The target is a tail-completion protein, or possibly one domain of it, from an unclassified member of the Caudoviricetes, the tailed phages. Its site combines a largely nonpolar helical face with loops that carry several acidic residues.

Target sequence: MTPNEARAAIILRVLSVGSIPDDQIDFDNGETFNVPSTDVNIWARVSIRFNARNRVSLGGRAVNRKYTRVGIATMQVFTPVTNGEYLNDLTCAEYEAALTDLADDRPLYYGGVPSGGDIRIDTVGRDGAWYQQNIVIPFFVDQQICGSPV

The binder is a nanobody (VHH) that starts as: QVQLQESGGGLVQPGGSLRLSCAASGFISNLRYMSWVRQAPGEGREWVSYIRISSGTAYYADSVKGRFTIARDNVKNTLYLLMDSLKSDDTAVYYCARTYPLYIGGRLIVYPLVWGQGTQVTVSS

Structure prediction before any mutation:
């Protein structure tokens, strides 16, 4: 799976939950997004970052190389500072569950590798008019390259 | 999760017209993109048209551009496909779908999230 295919899979999983209207989610992918006014109950931003690709095959032959790329997806969830904490907690739990299922779907998964840990929800608290929490999803993408050396 | 049901398929002569409808169980105004996709006998599924729900901006495959029109009605919660100048090679099962179009390596891929049941369109003399 390529990094772009992994981005697509994560975006599709987030869209499948439906707790936040699609146009209130910024995927930070070049599409136009306007931060909603404070009359909106909820909005989110999804960012996806990849680390360097690691070779995991130990064979000296190029024809059977396996690579694993580590990445982090962060979903920032915003609700109004007034009375929005309960909705934020509820919504983060729904997205956490949906993104956990994505992690079992090879070649995209997350595992017990210590560098990212499990999915977690980090409370940021007040950010201007918004109460913010972050869903942090460490993930792995397997890529196997088959071919002749030379 | 939205549920989708197509209607309006049938038998029509070449050069004829049909209007397909897609009823949604949830508010389509909450969705970003919806599409029509078709599957001819013995072939894979092919995207026909998609629309950005918020703006109404429509996109078409080259094979149908100028003949087909996609539209949405957020109040009636319905997606439409108006098909004009129908040809025999338009014969297919037409699906309404919630989709997300993405460019991967410069190629457009229309990813499905939810499919309808499909409606048969047959163009024959």
């Amino acid at each position: 799976m390529t990094p772009n295919e992994a981005r697509a899979a994560i975006i599709l999983r987030v869209l499948s939950v439906g707790s936040i209207p699609d146009d209130q989610i910024d995927f930070d992918n070049g599409e136009t997004f306007n931060v909603p006014s404070t009359d909106v109950n909820i909005w989110a931003r999804v960012s996806i970052r990849f680390n360097a690709r690691n070779r995991v095959s130990l064979g000296g032959r190029a024809v059977n190389r396996k690579y694993t790329r580590v990445g982090i997806a962060t979903m920032q969830v915003f609700t109004p500072v007034t009375n929005g904490e309960y909705l934020n907690d509820l919504t983060c739990a729904e997205y956490e569950a949906a993104l956990t299922d994505l992690a079992d779907d090879r070649p995209l998964y997350y595992g017990g590798v210590p560098s990212g840990g499990d999915i977690r929800i980090d409370t940021v608290g007040r950010d201007g008019a918004w109460y913010q929490q972050n869903i942090v999803i460490p993930f792995f993408v397997d890529q196997q390259i088959c071919g002749s050396p030379v | 999760q939205v549920q989708l049901q197509e209607s309006g398929g049938g038998l029509v002569q070449p050069g004829g017209s049909l209007r397909l409808s897609c009823a949604a169980s949830g508010f389509i105004s909450n969705l970003r993109y919806m599409s029509w996709v078709r599957q001819a006998p013995g072939e894979g599924r092919e995207w026909v048209s998609y629309i950005r729900i918020s703006s109404g901006t429509a996109y078409y495959a080259d094979s149908v551009k100028g003949r087909f029109t996609i539209a949405r009605d957020n109040v009636k919660n319905t997606l439409y496909l108006l098909m004009d100048s129908l040809k025999s090679d338009d014969t297919a099962v037409y699906y309404c779908a919630r989709t997300y179009p993405l460019y991967i390596g410069g190629r457009l891929i229309v990813y499905p999230l939810v499919w309808g049941q499909g409606t048969q369109v047959t163009v024959s003399s």

Numbering is sequential along each chain and follows no antibody scheme. All structures and outcomes here are computed rather than measured, so experiments might tell a different story. Each round edits the working design, the best nanobody so far.

## Round 1: Y111D

In CDR3, Tyr111 rests against the target's Ala8 and Leu12. What does Y111D do?

Prediction: The variant is expected to be a much weaker binder than the starting design, which is retained. No reliable binding pose emerges. Aspartate is short and charged, so it probably covers this nonpolar patch poorly and is costly to remove from water.

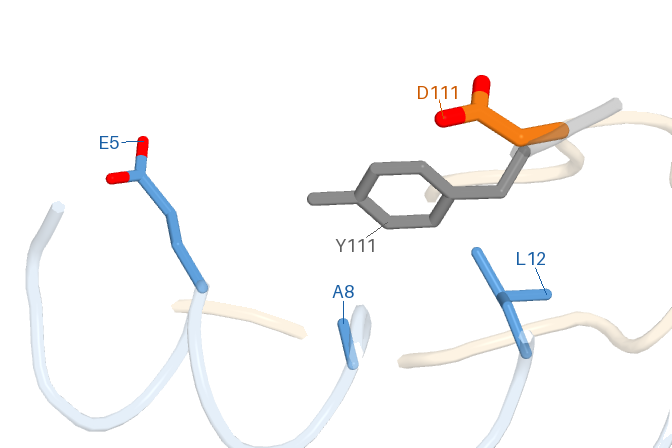
Y111D is shown near target Glu5, Ala8 and Leu12, with the old side chain gray, the new one orange and target residues blue. These views use one predicted model apiece and draw its polar contacts as dashes; the description keeps to bonds found in a majority of the models.

## Round 2: R32Y/L113P

Arg32 in CDR1 forms salt bridges with target Asp23 and Glu31, hydrogen-bonds with Asp22 and the Ile25 backbone, and lies against Phe27. Leu113 in CDR3 touches target Leu12 and Leu15. How does R32Y/L113P fare?

Prediction: It comes out far behind and is dropped, with no dependable placement on the target. Tyrosine removes a positive charge and proline constrains the backbone, so either edit could be responsible.

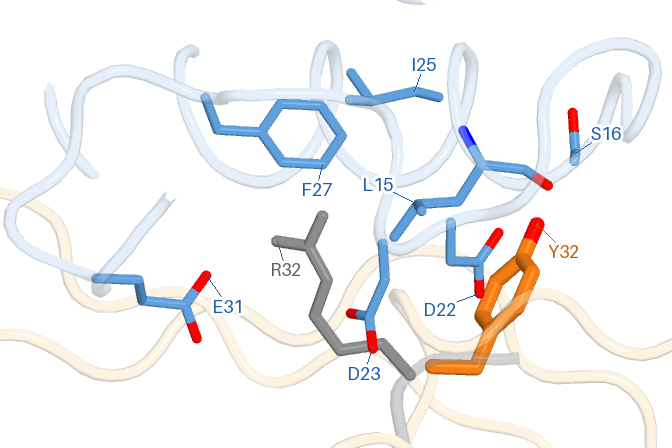
R32Y is overlaid on the earlier pose, near target Asp22, Asp23, Ile25, Phe27 and Glu31.

## Round 3: R98W

Arg98 in CDR3 leans on target Leu15, hydrogen-bonds to its backbone and forms a salt bridge with Asp22. What follows from R98W?

Prediction: Predicted affinity decreases sharply, and Arg98 stays. The variant's pose is uncertain. Tryptophan offers a broad packing surface, but it cannot form the salt bridge and may be too bulky.

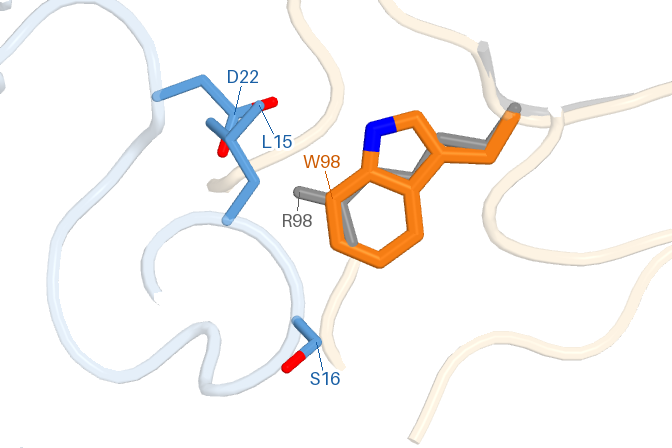
R98W is superimposed on the earlier pose beside target Leu15, Ser16 and Asp22.

## Round 4: R98A

The same arginine still links target Leu15 and Asp22. What happens with a small side chain, in R98A?

Prediction: This edit is also predicted to be very harmful, yields no trustworthy complex and is discarded. Since large and small replacements both fail, losing arginine's charge and hydrogen bonding is a likelier explanation than crowding alone.

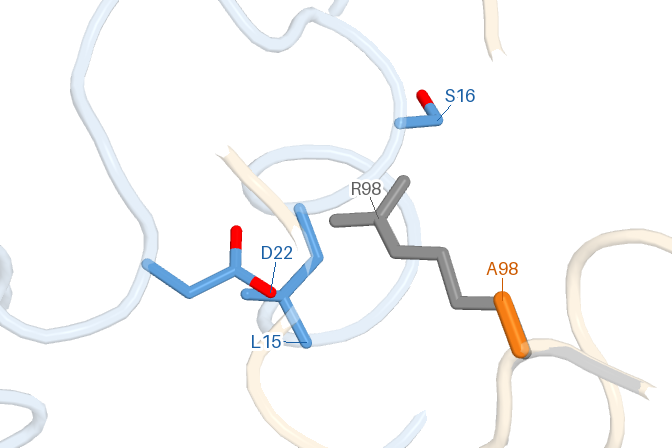
R98A is placed on the earlier pose beside target Leu15, Ser16 and Asp22.

## Round 5: R52F/Y100V

Arg52 in CDR2 forms a salt bridge with target Asp23. Tyr100 in CDR3 contacts target Ile11 and Leu15 and hydrogen-bonds to Glu31. How does R52F/Y100V compare with the working design?

Prediction: A much weaker binder is expected, so neither edit is kept. Its contacts cannot be assigned reliably. The missing charge, valine's short reach or both may account for the loss.

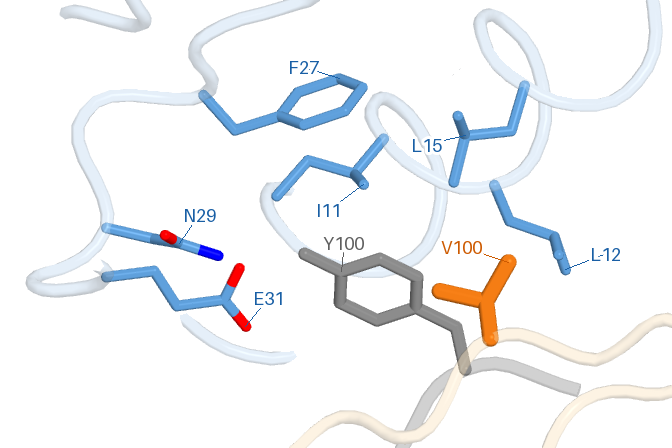
Y100V appears with target residues including Ile11, Leu15, Phe27 and Glu31.

## Round 6: Y33N/L113M

Tyr33 in CDR1 hydrogen-bonds to target Glu31, while the binder's Leu113 sits on target Leu12 and Leu15. What is the effect of Y33N/L113M?

Prediction: The pair falls far behind, lacks a convincing pose and is set aside. Asparagine may be too short to reach Glu31, and methionine may fit the helix less snugly, but the effects cannot be separated.

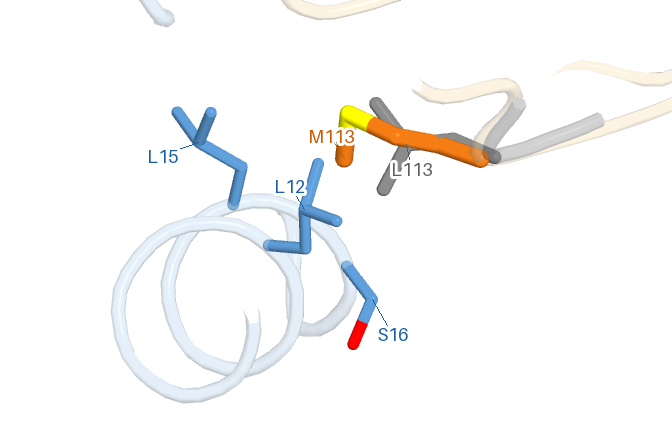
L113M is shown beside target Leu12, Leu15 and Ser16.

## Round 7: N30W/G105D

Asn30 in CDR1 touches target Pro21 and shares a backbone-to-backbone hydrogen bond with Asp22. Gly105 in CDR3 has no lasting contact with the target. What does N30W/G105D do?

Prediction: Predicted affinity increases, and both edits enter the working design. Trp30 keeps the earlier contacts and extends onto target Ile20, while Asp105 hydrogen-bonds to target Asn4. The wider nonpolar contact, the new hydrogen bond or both could supply the gain.

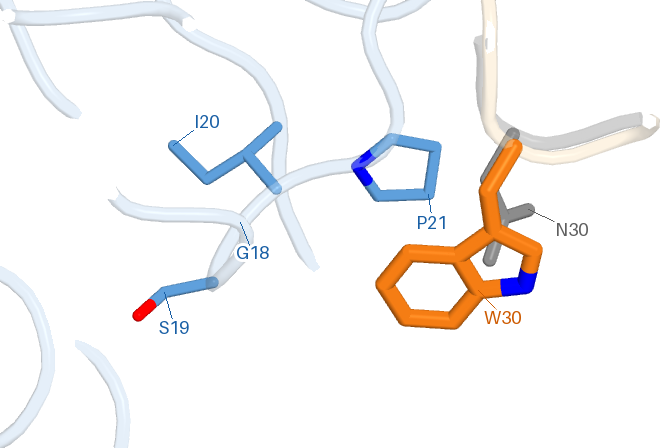
N30W is shown against target Gly18, Ser19, Ile20 and Pro21.

## Round 8: A58T

Ala58 in CDR2 makes no consistent contact with the target. Where does A58T leave the design?

Prediction: It comes out behind, so Ala58 remains. Thr58 does not engage the target either. Elsewhere, the binder's Trp30 gains contact with target Gly18 and Ser19, but Arg32 loses its packing against target Phe27, and Ser54 its hydrogen bond to target Asp23. The branched threonine may shift nearby loops, though no direct contact explains the result.

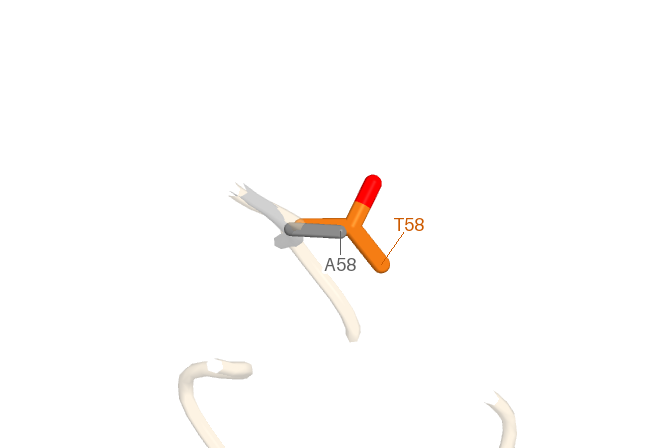
A58T is shown with no target residue close enough to draw.

## Round 9: Y111V

The binder's Tyr111 covers target Ala8 and Leu12. How does the nonpolar replacement Y111V fare?

Prediction: It is predicted to be very harmful and is rejected, with no well-defined pose. Together with the aspartate result, this suggests that the patch needs the reach or flat surface of the ring, and that being nonpolar is not enough.

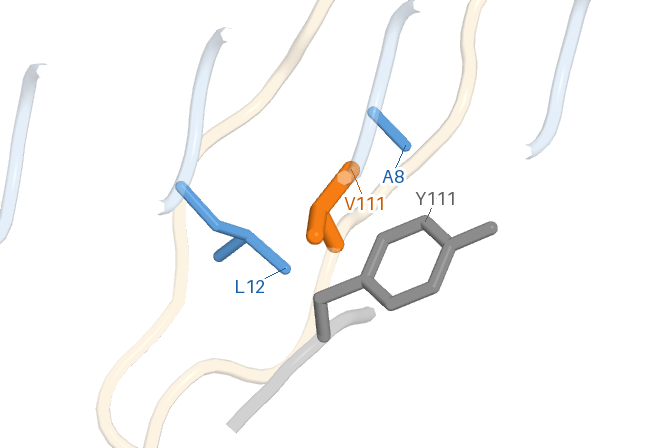
Y111V appears next to target Ala8 and Leu12.

## Round 10: R52S

The binder's Arg52 pairs with the negative charge of target Asp23. What does R52S change?

Prediction: Predicted affinity decreases steeply, and the arginine is retained. The variant cannot be placed with confidence. This lone edit points to the salt bridge as important, and the same loss may have contributed in round 5.

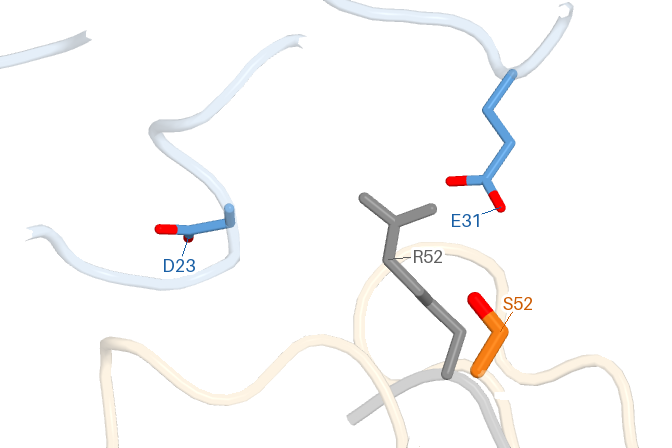
R52S is shown with target Asp23 and Glu31.

## Round 11: R32Y

The binder's Arg32 lies among target Asp22, Asp23, Ile25, Phe27 and Glu31, combining salt bridges, hydrogen bonds and packing. What happens when R32Y comes alone?

Prediction: The variant is expected to be a far weaker binder and is not carried forward. Its pose is unresolved even without the proline of round 2. A neutral ring probably cannot replace a charged group that donates hydrogen bonds in several directions within an acidic loop.

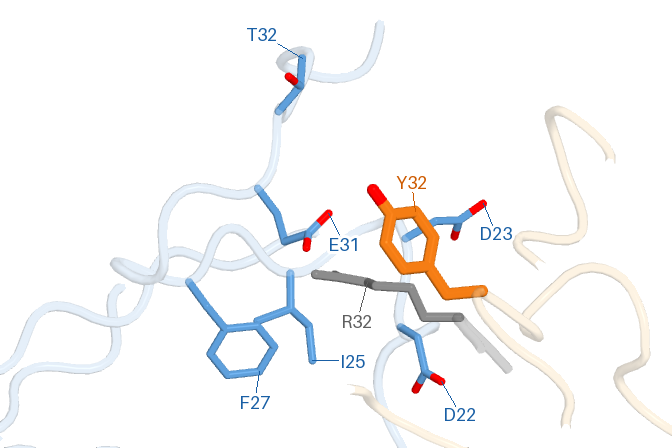
R32Y is shown among target Asp22, Asp23, Ile25, Phe27, Glu31 and Thr32.

## Round 12: L31F

Leu31 in CDR1 only grazes target Asp22. What is the effect of L31F?

Prediction: The edit is predicted to be helpful and joins the working design. Phe31 also just brushes Asp22, and the binder's Tyr100 loses a hydrogen bond to target Asn29. These contacts do not explain the gain, although the ring might help support the shape of CDR1.

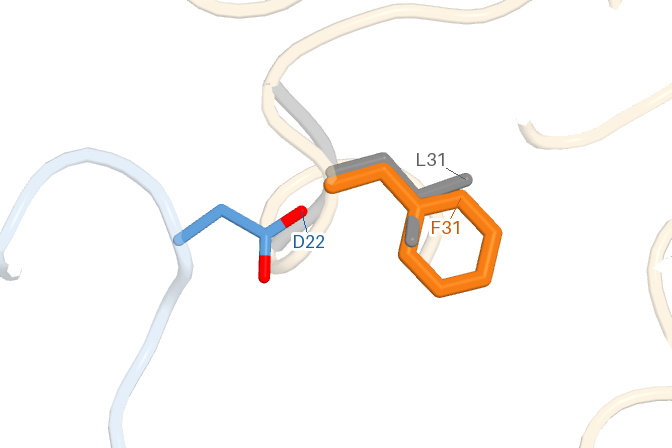
L31F is shown near target Asp22.

## Round 13: Y100M

The binder's Tyr100 now lies against target Ile11, Leu15 and Phe27 and hydrogen-bonds to Glu31. How does Y100M compare?

Prediction: It comes out ahead and becomes the working design. Met100 keeps only the Leu15 contact, while the binder's Arg52 gains a salt bridge with target Glu31. Removing tyrosine may free Glu31 for that pairing, with flexible methionine still reaching the helix. The earlier valine came with R52F, so its own effect remains unknown.

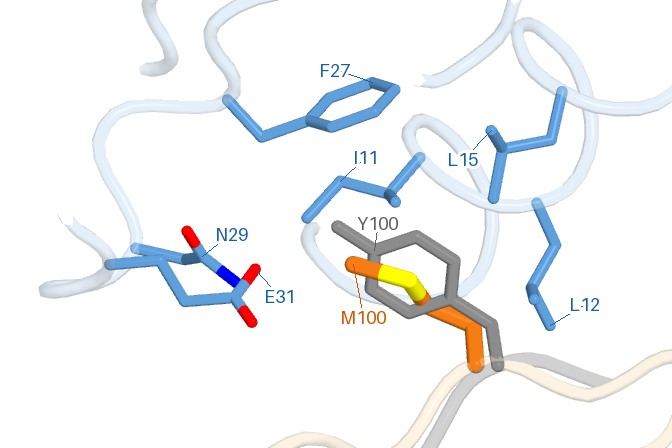
Y100M appears with target Ile11, Leu12, Leu15, Phe27, Asn29 and Glu31.

## Round 14: Y33K/I104F

The binder's Tyr33 both touches and hydrogen-bonds to target Glu31, and Ile104 in CDR3 rests on target Asn4. What follows from Y33K/I104F?

Prediction: Predicted affinity decreases greatly, no credible pose is found, and both edits are dropped. Lysine could in principle pair with glutamate, but it may not reproduce the ring's fit. Alternatively, phenylalanine may crowd the helix near Asn4.

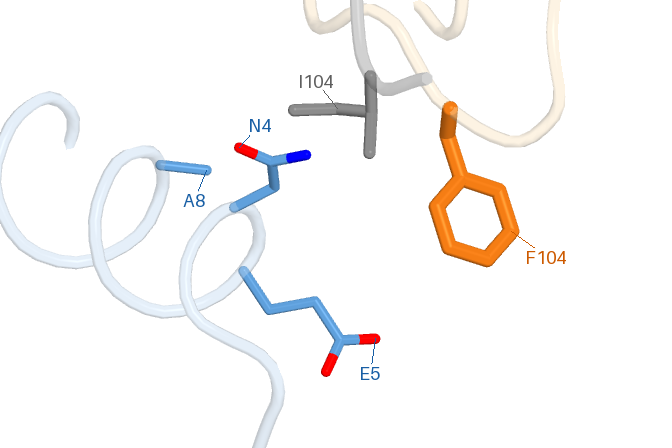
I104F is overlaid on the earlier pose near target Asn4, Glu5 and Ala8.

## Round 15: L113A

The binder's Leu113 nestles against target Leu12 and Leu15. What does L113A do?

Prediction: It is predicted to be very harmful, so leucine stays. Ala113 makes only glancing contact with target Leu12, Leu15 and Ser16. The binder's Val114 now meets Ser16, which apparently cannot make up for the lost hydrophobic packing.

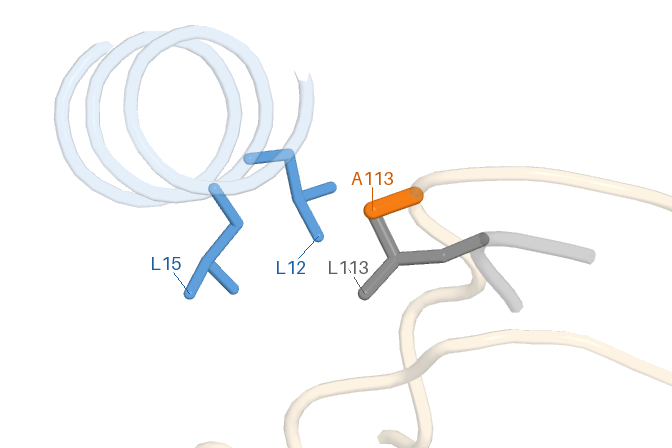
L113A is shown beside target Leu12 and Leu15.

## Round 16: R98H/L113M

The binder's Arg98 hydrogen-bonds to the backbone of target Leu15 and forms a salt bridge with Asp22, while its Leu113 contacts target Leu12 and Leu15. How does R98H/L113M fare?

Prediction: It comes out far behind, leaving the working design unchanged. His98 hydrogen-bonds to Asp22 but has neither the salt bridge nor the backbone bond. Met113 still meets the same leucines, and the binder's Trp30 gains contact with target Gly18. The single edits at position 98 make arginine's loss the likelier cause, though methionine is never tested alone.

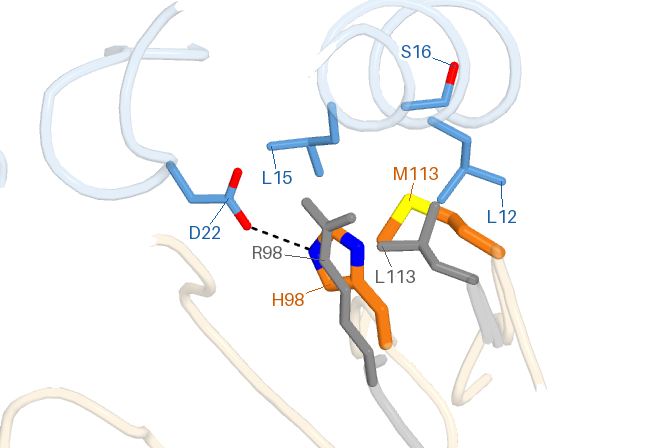
R98H/L113M is shown with target Leu12, Leu15, Ser16 and Asp22.

## The resulting design

The best design overall carries N30W/L31F/Y100M/G105D. It is expected to be a much stronger binder than the starting nanobody, and its interface is modelled with moderate confidence.

Final sequence: QVQLQESGGGLVQPGGSLRLSCAASGFISWFRYMSWVRQAPGEGREWVSYIRISSGTAYYADSVKGRFTIARDNVKNTLYLLMDSLKSDDTAVYYCARTMPLYIDGRLIVYPLVWGQGTQVTVSS

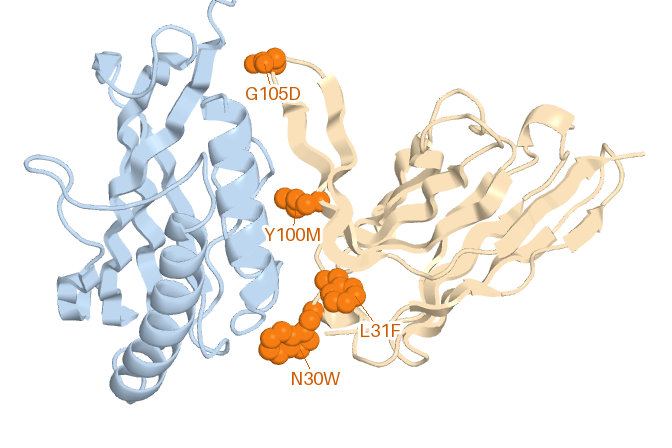
The whole final complex is shown with the target pale blue, the binder pale orange and the side chains that differ from the start as orange spheres.

## What this target wants

Against the target's acidic Asp22, Asp23 and Glu31, the predictions favor long, positively charged arginines at binder positions 32, 52 and 98. Each loses heavily when replaced alone. The binder's Tyr33 and Ser54 add hydrogen bonds here, though their separate contributions are untested.

Against the target's helical Ala8, Leu12 and Leu15, the predictions favor substantial hydrophobic side chains: tyrosine's ring at binder position 111, leucine at 113, and methionine over tyrosine at 100. The binder's Leu102 and Ile104 extend this contact along the helix. Phenylalanine is favored at binder position 31 for reasons the contacts leave unclear. Trp30, on target Ile20 and Pro21, and Asp105, at target Asn4, are supported only as a pair.

The predictions argue against removing the interface arginines, shortening the side chains at binder positions 111 and 113, or setting aspartate against the nonpolar patch. A58T adds a caution that even an edit without direct target contact can lower predicted affinity.